# Fitting a helical minibinder to a Thiotrichales HPt domain

The site on this target, an HPt domain-containing protein from Thiotrichales, is chemically mixed: its helices present hydrocarbon side chains among many carboxylates and a few positive charges. A partner has to cover the greasy parts without stranding a charge away from water. Ours is an arginine-rich, two-helix minibinder of 72 residues.

Target: MMNILNEPSLDNAALAALKEATEEMFPEIIAVYLEDTPKRLALLQMAFDKNDIKAIQEEAHCLKGSSSNIGVLKLSKIFGEIERLSKNGTITNQNEYIQHAFSEFGHIQKSLIDFT

Starting binder: MRRRRRRLRRFRRFLLAAFRLLLEFARRLQARRRRRGGGSSADFFRARRLQRLAQRVRRRFRRRLRRELRRR

Here is the predicted structure of the unmutated complex.
Amino acid sequence: MMNILNEPSLDNAALAALKEATEEMFPEIIAVYLEDTPKRLALLQMAFDKNDIKAIQEEAHCLKGSSSNIGVLKLSKIFGEIERLSKNGTITNQNEYIQHAFSEFGHIQKSLIDFT
Amino acid sequence: MRRRRRRLRRFRRFLLAAFRLLLEFARRLQARRRRRGGGSSADFFRARRLQRLAQRVRRRFRRRLRRELRRR
């Protein structure tokens, strides 16, 4: 739980490998992630506000997948925990995790842009 | 295991990850079923842009794979 918050924000080796593999497309791939993620975070927050456990699970799963695919490590783990809790029917502390996700996204946005 | 095979698997892994991310985002834009006046043209053009980028990623993967196989 709190161990997730001690994880590094980014997997720099994974980001570097992705940059090498995608070359000139890398900035656009990062831009896509940065554009989509806040929209999905808003959907996740709305699902939580409506107590819609299924929607929480679906959005968390998608956010976990997109974050892990590019090496956004801490966010991926936060979304993984939200997904895990929703599968167990537990919504306790999910809002705390969602707020941490908003904060972490704001924190790493400049770092991701600078990687391009 | 040979170093070339490891590098090719790592290259493949990351290109497939980028491809999946782009297609998933495009799929979600196209799958949205919301009634609203105007404004949907932006989603249409964004989805098409993502699909084109995904195809560029796929072509890069195929080109690199062919080059690695030919050098054997």

All structures and effects here come from comparing computed models, and none has been measured. Each mutant is made from the best design so far, the working design.

## 1. A17H/L22Y

In the binder's first helix, Ala17 rests against target Asn69, and Leu22 against target Val32. At first pass, the mutant seems to hurt predicted binding badly, and we drop it. The model cannot place it reliably. Both replacements are bulkier rings, so crowding is plausible, though either could be responsible.

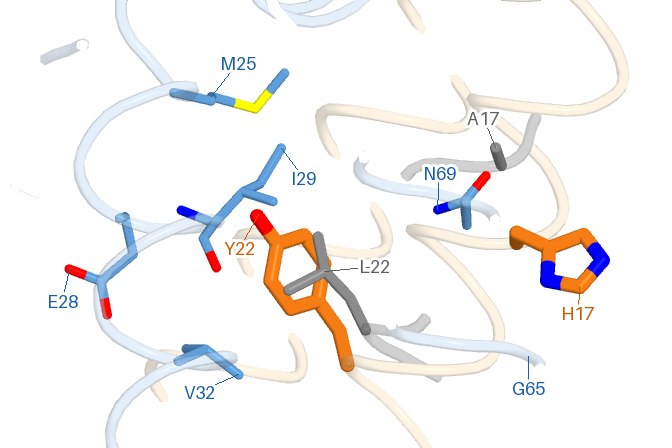
A17H/L22Y near target Val32 and Asn69; in close-ups, old side chains are gray, new ones orange and target residues blue. Each close-up shows one of several predicted models, with close polar atoms joined by dashes; only those that persist from model to model count as bonds in the text.

## 2. L50A/L53W

On the second helix, binder Leu50 touches target Val32, while Leu53 lies against target Met25 and Glu28. Predicted affinity is much lower than the working design's, so both leucines stay. No dependable pose emerges. Alanine may leave a gap, or tryptophan may not fit.

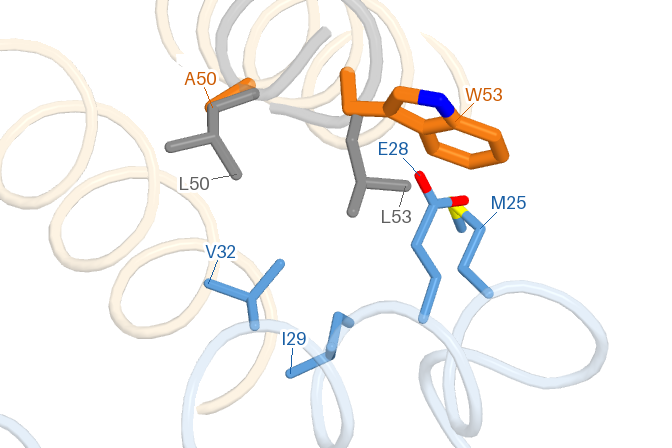
L50A/L53W superimposed on the working design, with target Met25, Glu28 and Val32.

## 3. A17R/F25L

Binder Ala17 meets target Asn69, and Phe25 spans target Val32, Asp36 and Ser66. Judged against the working design, the pair confers greatly improved predicted binding, and we keep both mutations.

Arg17 still lies against Asn69, while Leu25 retains only Asp36. Arginine offers reach and hydrogen-bond donors that alanine lacks, and leucine may sit more easily than a ring beside the aspartate. The credit cannot be divided between them.

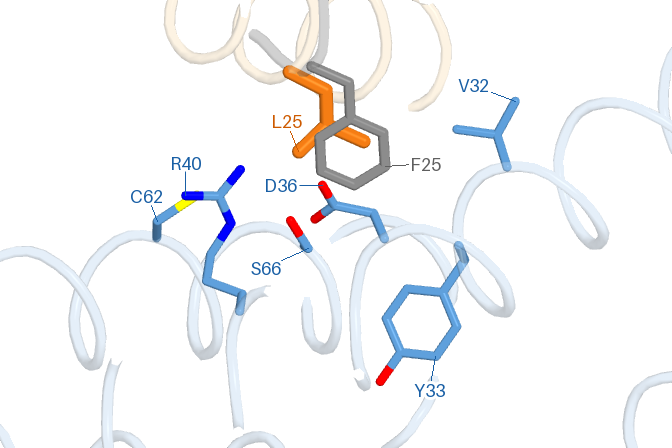
F25L with target Val32, Asp36 and Ser66.

## 4. L50V/R56Y

Binder Leu50 covers target Val32; Arg56 leans on target Met25 and forms a salt bridge with Glu28. In this mutant, the binder's modelled hold is far weaker, and we set it aside. Its placement is uncertain, but tyrosine cannot supply the charge, and the shorter, β-branched valine is less comfortable in a helix.

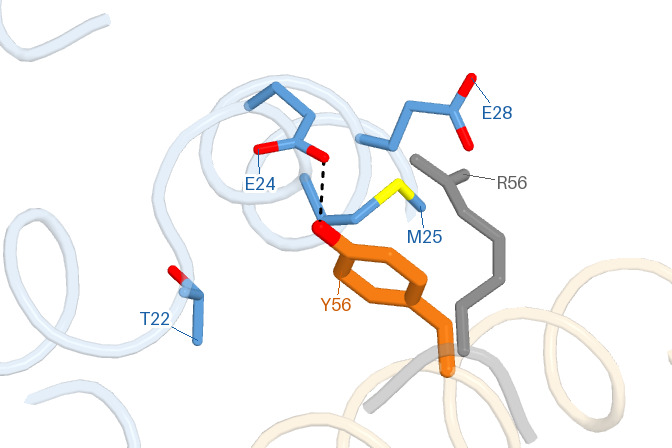
R56Y with target Met25 and Glu28.

## 5. A18E/R28K

Binder Ala18 just grazes target Leu18, Thr22 and Ile29. Binder Arg28 contacts target Cys62 and pairs with Glu59, but also presses against the like-charged Arg40. A quick look suggests a large loss in predicted binding, so neither mutation stays.

There is no trustworthy pose. Lysine preserves the charge, so I suspect the glutamate, which would face mostly nonpolar neighbours, but it is not tested alone.

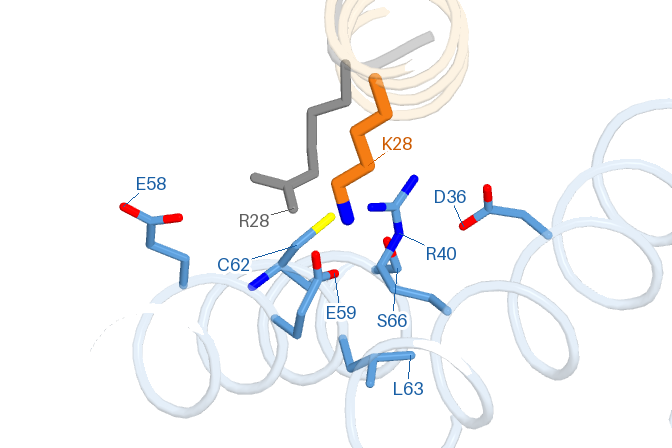
R28K superimposed on the working design, with target Arg40, Glu59 and Cys62.

## 6. R3A/R60K

Binder Arg3 has no lasting target contact. Binder Arg60 lies against target Glu23 and Met25, forming a salt bridge with the former and a hydrogen bond to the backbone of target Ala21. Computed affinity is higher, and this becomes the working design.

Lys60 gives up the backbone bond but pairs with both Glu23 and Glu24, still touching Met25. Its flexible amine may suit this acidic loop better. Ala3 stays clear of the target, though an indirect contribution remains possible.

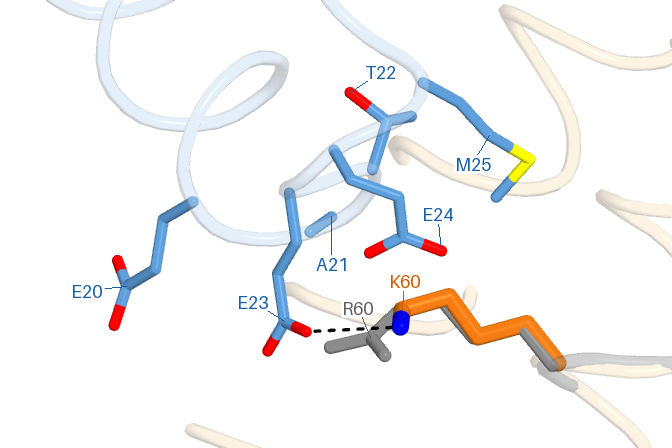
R60K with target Ala21, Glu23, Glu24 and Met25.

## 7. R49N/R56L

Binder Arg49 and Arg56 both form salt bridges with target Glu28, and Arg56 also touches target Met25. Against the working design, the mutant shows sharply diminished predicted binding and is discarded. The model finds no convincing arrangement. Removing both positive partners of Glu28 is a likely cause, and Arg56 has now been replaced in two heavy losses.

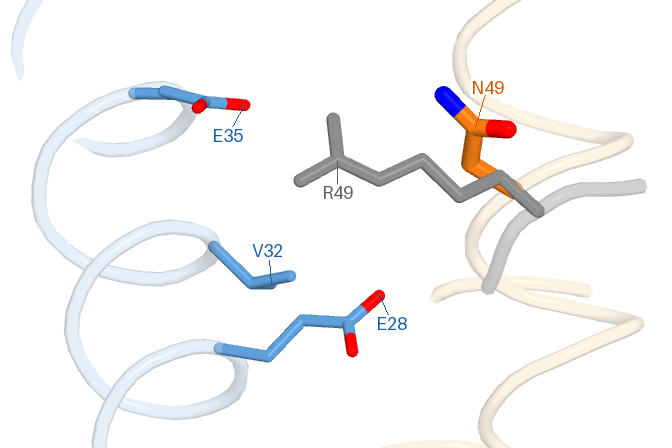
R49N superimposed on the working design, with target Glu28, Val32 and Glu35.

## 8. F14T/L15G

Binder Phe14 covers target Ala14, Ala17 and Leu18, and binder Leu15 adjoins target Ala21 and Thr22. The predicted grip is much weaker, so the working design stands. No pose can be trusted. Both mutations strip away nonpolar surface, and glycine may also loosen the helix.

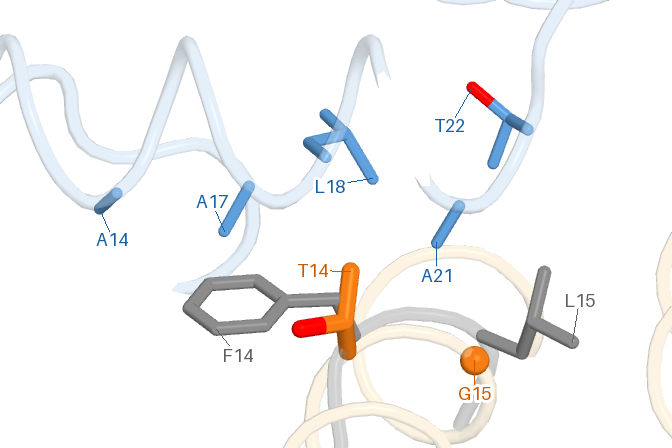
F14T/L15G with target Ala14, Ala17, Leu18, Ala21 and Thr22.

## 9. R20N/L21F

Binder Arg20 only brushes target Asn69, and Leu21 touches target Ser66. On first inspection, the pair seems to help predicted binding, and both mutations go forward.

Asn20 remains marginal, but Phe21 reaches target Ile29, Val32, Tyr33, Ser66, Asn69 and Ile70. The ring appears to fill a largely hydrophobic hollow that leucine left open, which is the likelier explanation, although the mutations arrive together.

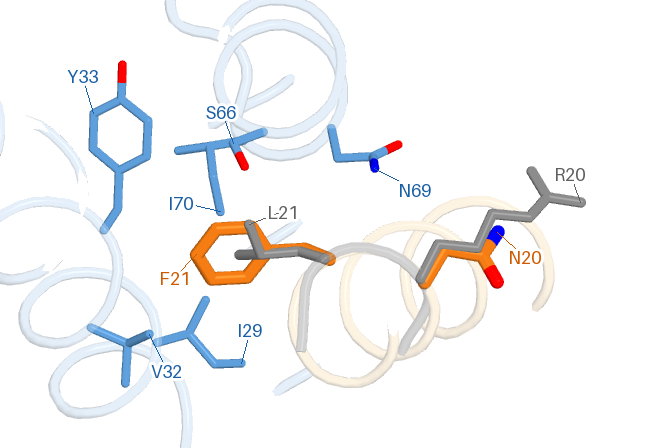
R20N/L21F with target Ile29, Val32, Tyr33, Ser66, Asn69 and Ile70.

## 10. E24S/D43E/R46F

Binder Glu24 and Asp43 make no persistent target contact, while Arg46 sits near the like-charged target Lys39. Predicted affinity is similar to the working design's, which we retain.

Ser24 and Glu43 stay uninvolved. Phe46 removes the charge conflict and settles against target Val32, Glu35 and Asp36, but binder Leu22 loses Val32. Gains and losses may cancel.

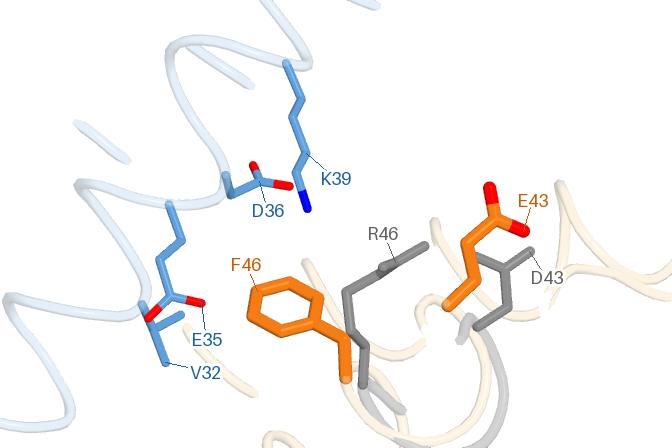
D43E/R46F with target Val32, Glu35, Asp36 and Lys39.

## 11. F14Q/L25F

Binder Phe14 lies across target Ala14, Ala17 and Leu18, and Leu25 touches target Asp36. Compared with the working design, computed binding is greatly diminished, and we keep neither mutation.

Gln14 loses Ala14 and puts an amide on a nonpolar patch. Phe25 regains target Val32 and Ser66, yet this reverses part of mutant 3's gain in sequence terms, so either mutation could be costly. More contact need not mean a better fit.

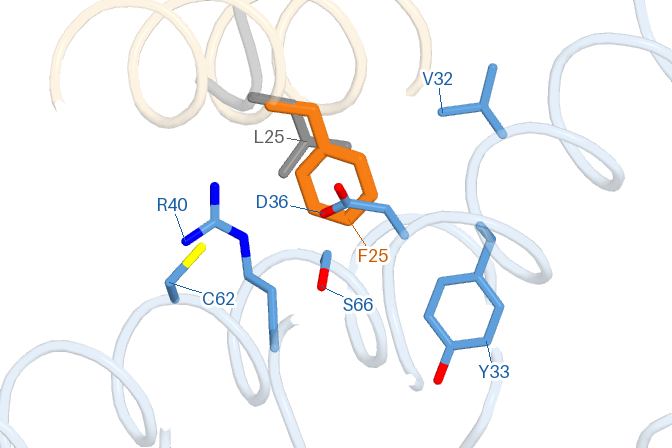
L25F with target Val32, Asp36 and Ser66.

## 12. L65Q/L69A

Binder Leu65 and Leu69, late in the second helix, do not steadily engage the target. The modelled hold is essentially unchanged, and the mutant is not adopted. Gln65 and Ala69 are equally detached, suggesting that these positions matter little to the interface.

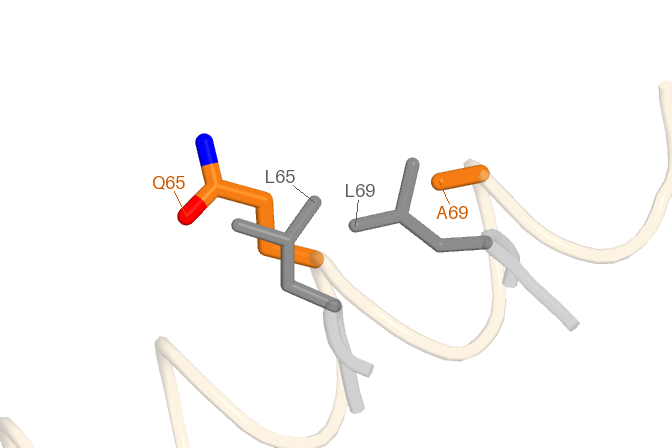
L65Q/L69A, with no target residue near enough to draw.

## 13. A42G/R46F

Binder Ala42 has no regular target partner, and Arg46 lies close to target Lys39. At a glance, the pair looks neutral for predicted binding, so the working design stays. Gly42 gains no partner, and Phe46 again meets target Val32, Glu35 and Asp36 while binder Leu22 loses Val32, apparently the same trade as before.

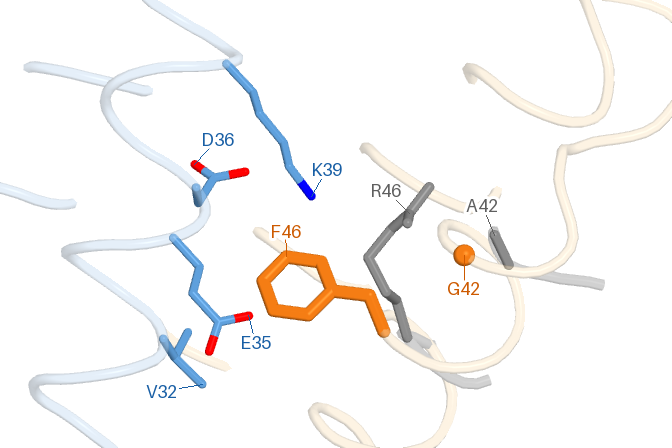
A42G/R46F with target Val32, Glu35, Asp36 and Lys39.

## 14. L25A/R46F

Binder Leu25 rests on target Asp36, and Arg46 neighbours target Lys39. Expected affinity is about the same, and nothing is carried forward.

Ala25 only skims target Asp36 and Arg40, while Phe46 makes its usual contacts. Binder Leu22 keeps Val32 this time, so losing that contact cannot fully explain why Phe46 brings no gain. Position 25 seems to need little bulk, at least with Phe46 present.

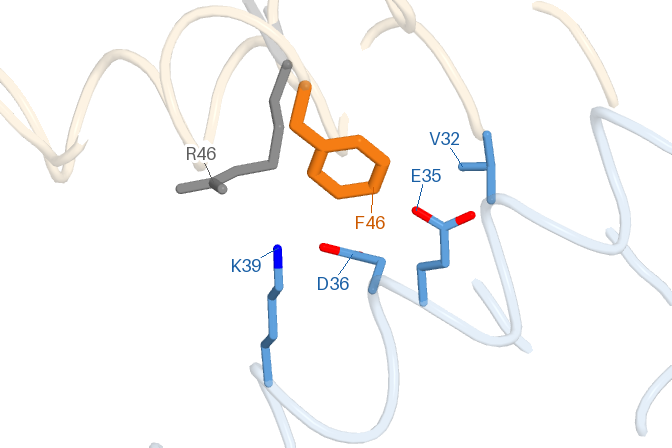
R46F with target Val32, Glu35, Asp36 and Lys39.

## 15. F14R/L50M

Binder Phe14 sits over target Ala14, Ala17 and Leu18, and Leu50 over target Val32. Relative to the working design, predicted binding falls steeply, and the mutant is dropped.

Arg14 and Met50 keep the same partners, although binder Leu22 loses Val32 and binder Arg17 shifts its hydrogen bond off the backbone of target Asn69. A charge on the nonpolar patch is a plausible penalty. Still, every replacement at either 14 or 50 has accompanied a large loss, always with a second mutation.

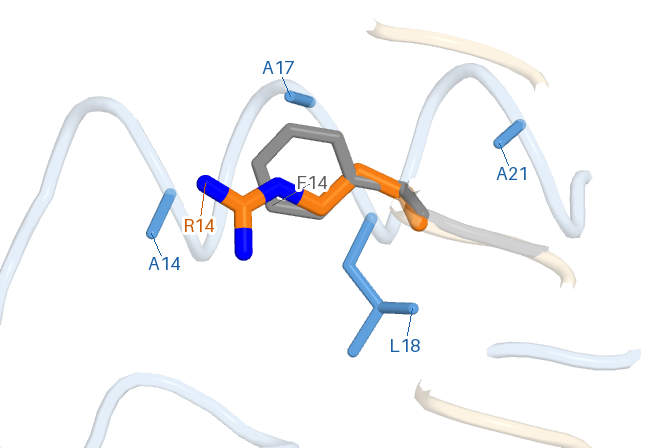
F14R with target Ala14, Ala17 and Leu18.

## 16. F11I/E24S/R28A

Binder Phe11 touches target Ala21, and binder Glu24 has no stable target contact. Binder Arg28 meets target Cys62 and Glu59, close to Arg40. The binder's predicted hold is stronger, and this is the new working design.

Ile11 and Ala28 only graze the target, and Ser24 stays clear. Elsewhere, binder Arg7 pairs with target Glu20, Arg10 reaches target Ala17, and Arg64 hydrogen-bonds to the Glu20 backbone. Relief of repulsion from Arg40 may outweigh the lost Glu59 salt bridge, but no mutation is isolated.

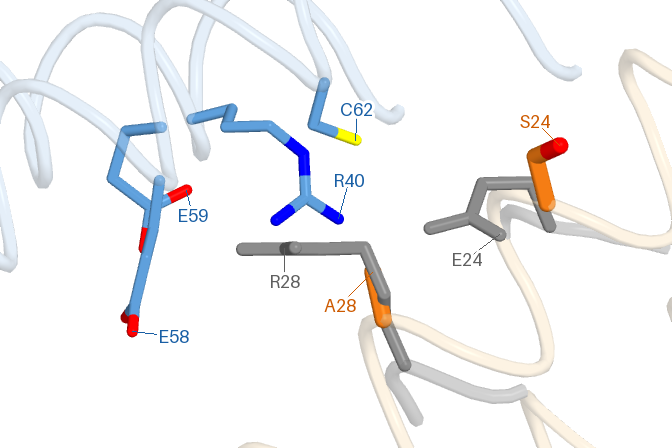
E24S/R28A with target Arg40, Glu59 and Cys62.

## 17. R7Y/L15M

Binder Arg7 forms a salt bridge with target Glu20, and Leu15 contacts target Ala21 and Thr22. A first pass shows little effect on predicted binding, so the working design stands.

Tyr7 scarcely reaches Glu20, while Met15 preserves leucine's contacts. The salt bridge looks dispensable here, and methionine seems an adequate nonpolar substitute.

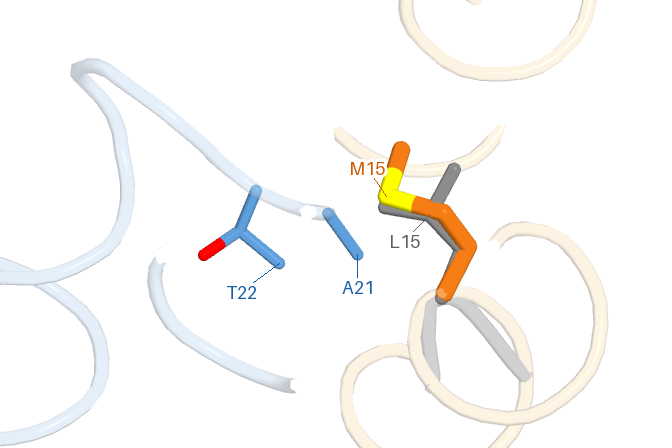
L15M with target Ala21 and Thr22.

## What the target wants

The best design is mutant 16, carrying R3A/F11I/A17R/R20N/L21F/E24S/F25L/R28A/R60K. Its interface is confidently modelled, and its predicted binding is far better than the starting design's.

Final binder: MRARRRRLRRIRRFLLRAFNFLLSLARALQARRRRRGGGSSADFFRARRLQRLAQRVRRKFRRRLRRELRRR

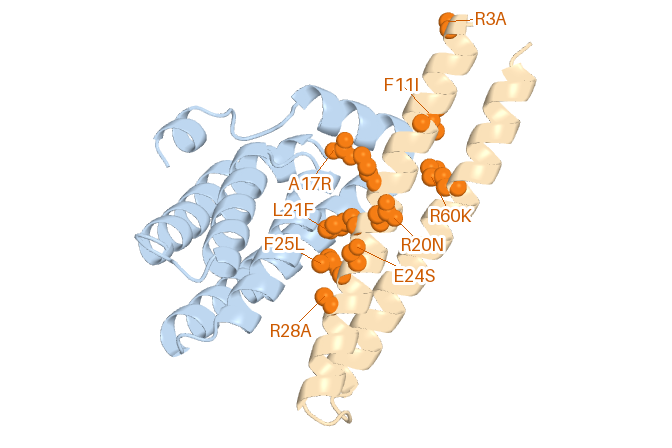
The final complex, with the target pale blue, the binder pale orange and side chains differing from the start as orange spheres.

The predictions favor a nonpolar centre. Binder Phe14 covers target Ala14, Ala17 and Leu18, and binder Phe21 fills the hollow around target Ile29, Tyr33 and Ile70. Binder Leu22 and Leu50 flank target Val32, while binder position 15 accepts leucine or methionine.

Around this centre, they favor long, positive side chains. Binder Arg17 hydrogen-bonds to the backbone of target Ser68 and Asn69, Arg56 pairs with target Glu28, and Lys60 with target Glu23 and Glu24. Binder Arg64 and Arg67 also engage Glu23. Near target Asp36 and Arg40, modest neutral residues do well: leucine or alanine at binder position 25, and alanine at 28.

Since the mutations come in groups, the cautions are inferences. The models argue against polar residues at binder position 14, glycine at 15, a carboxylate at 18, added rings at 22 or 53, replacing Leu50, and removing the positive charge at 56.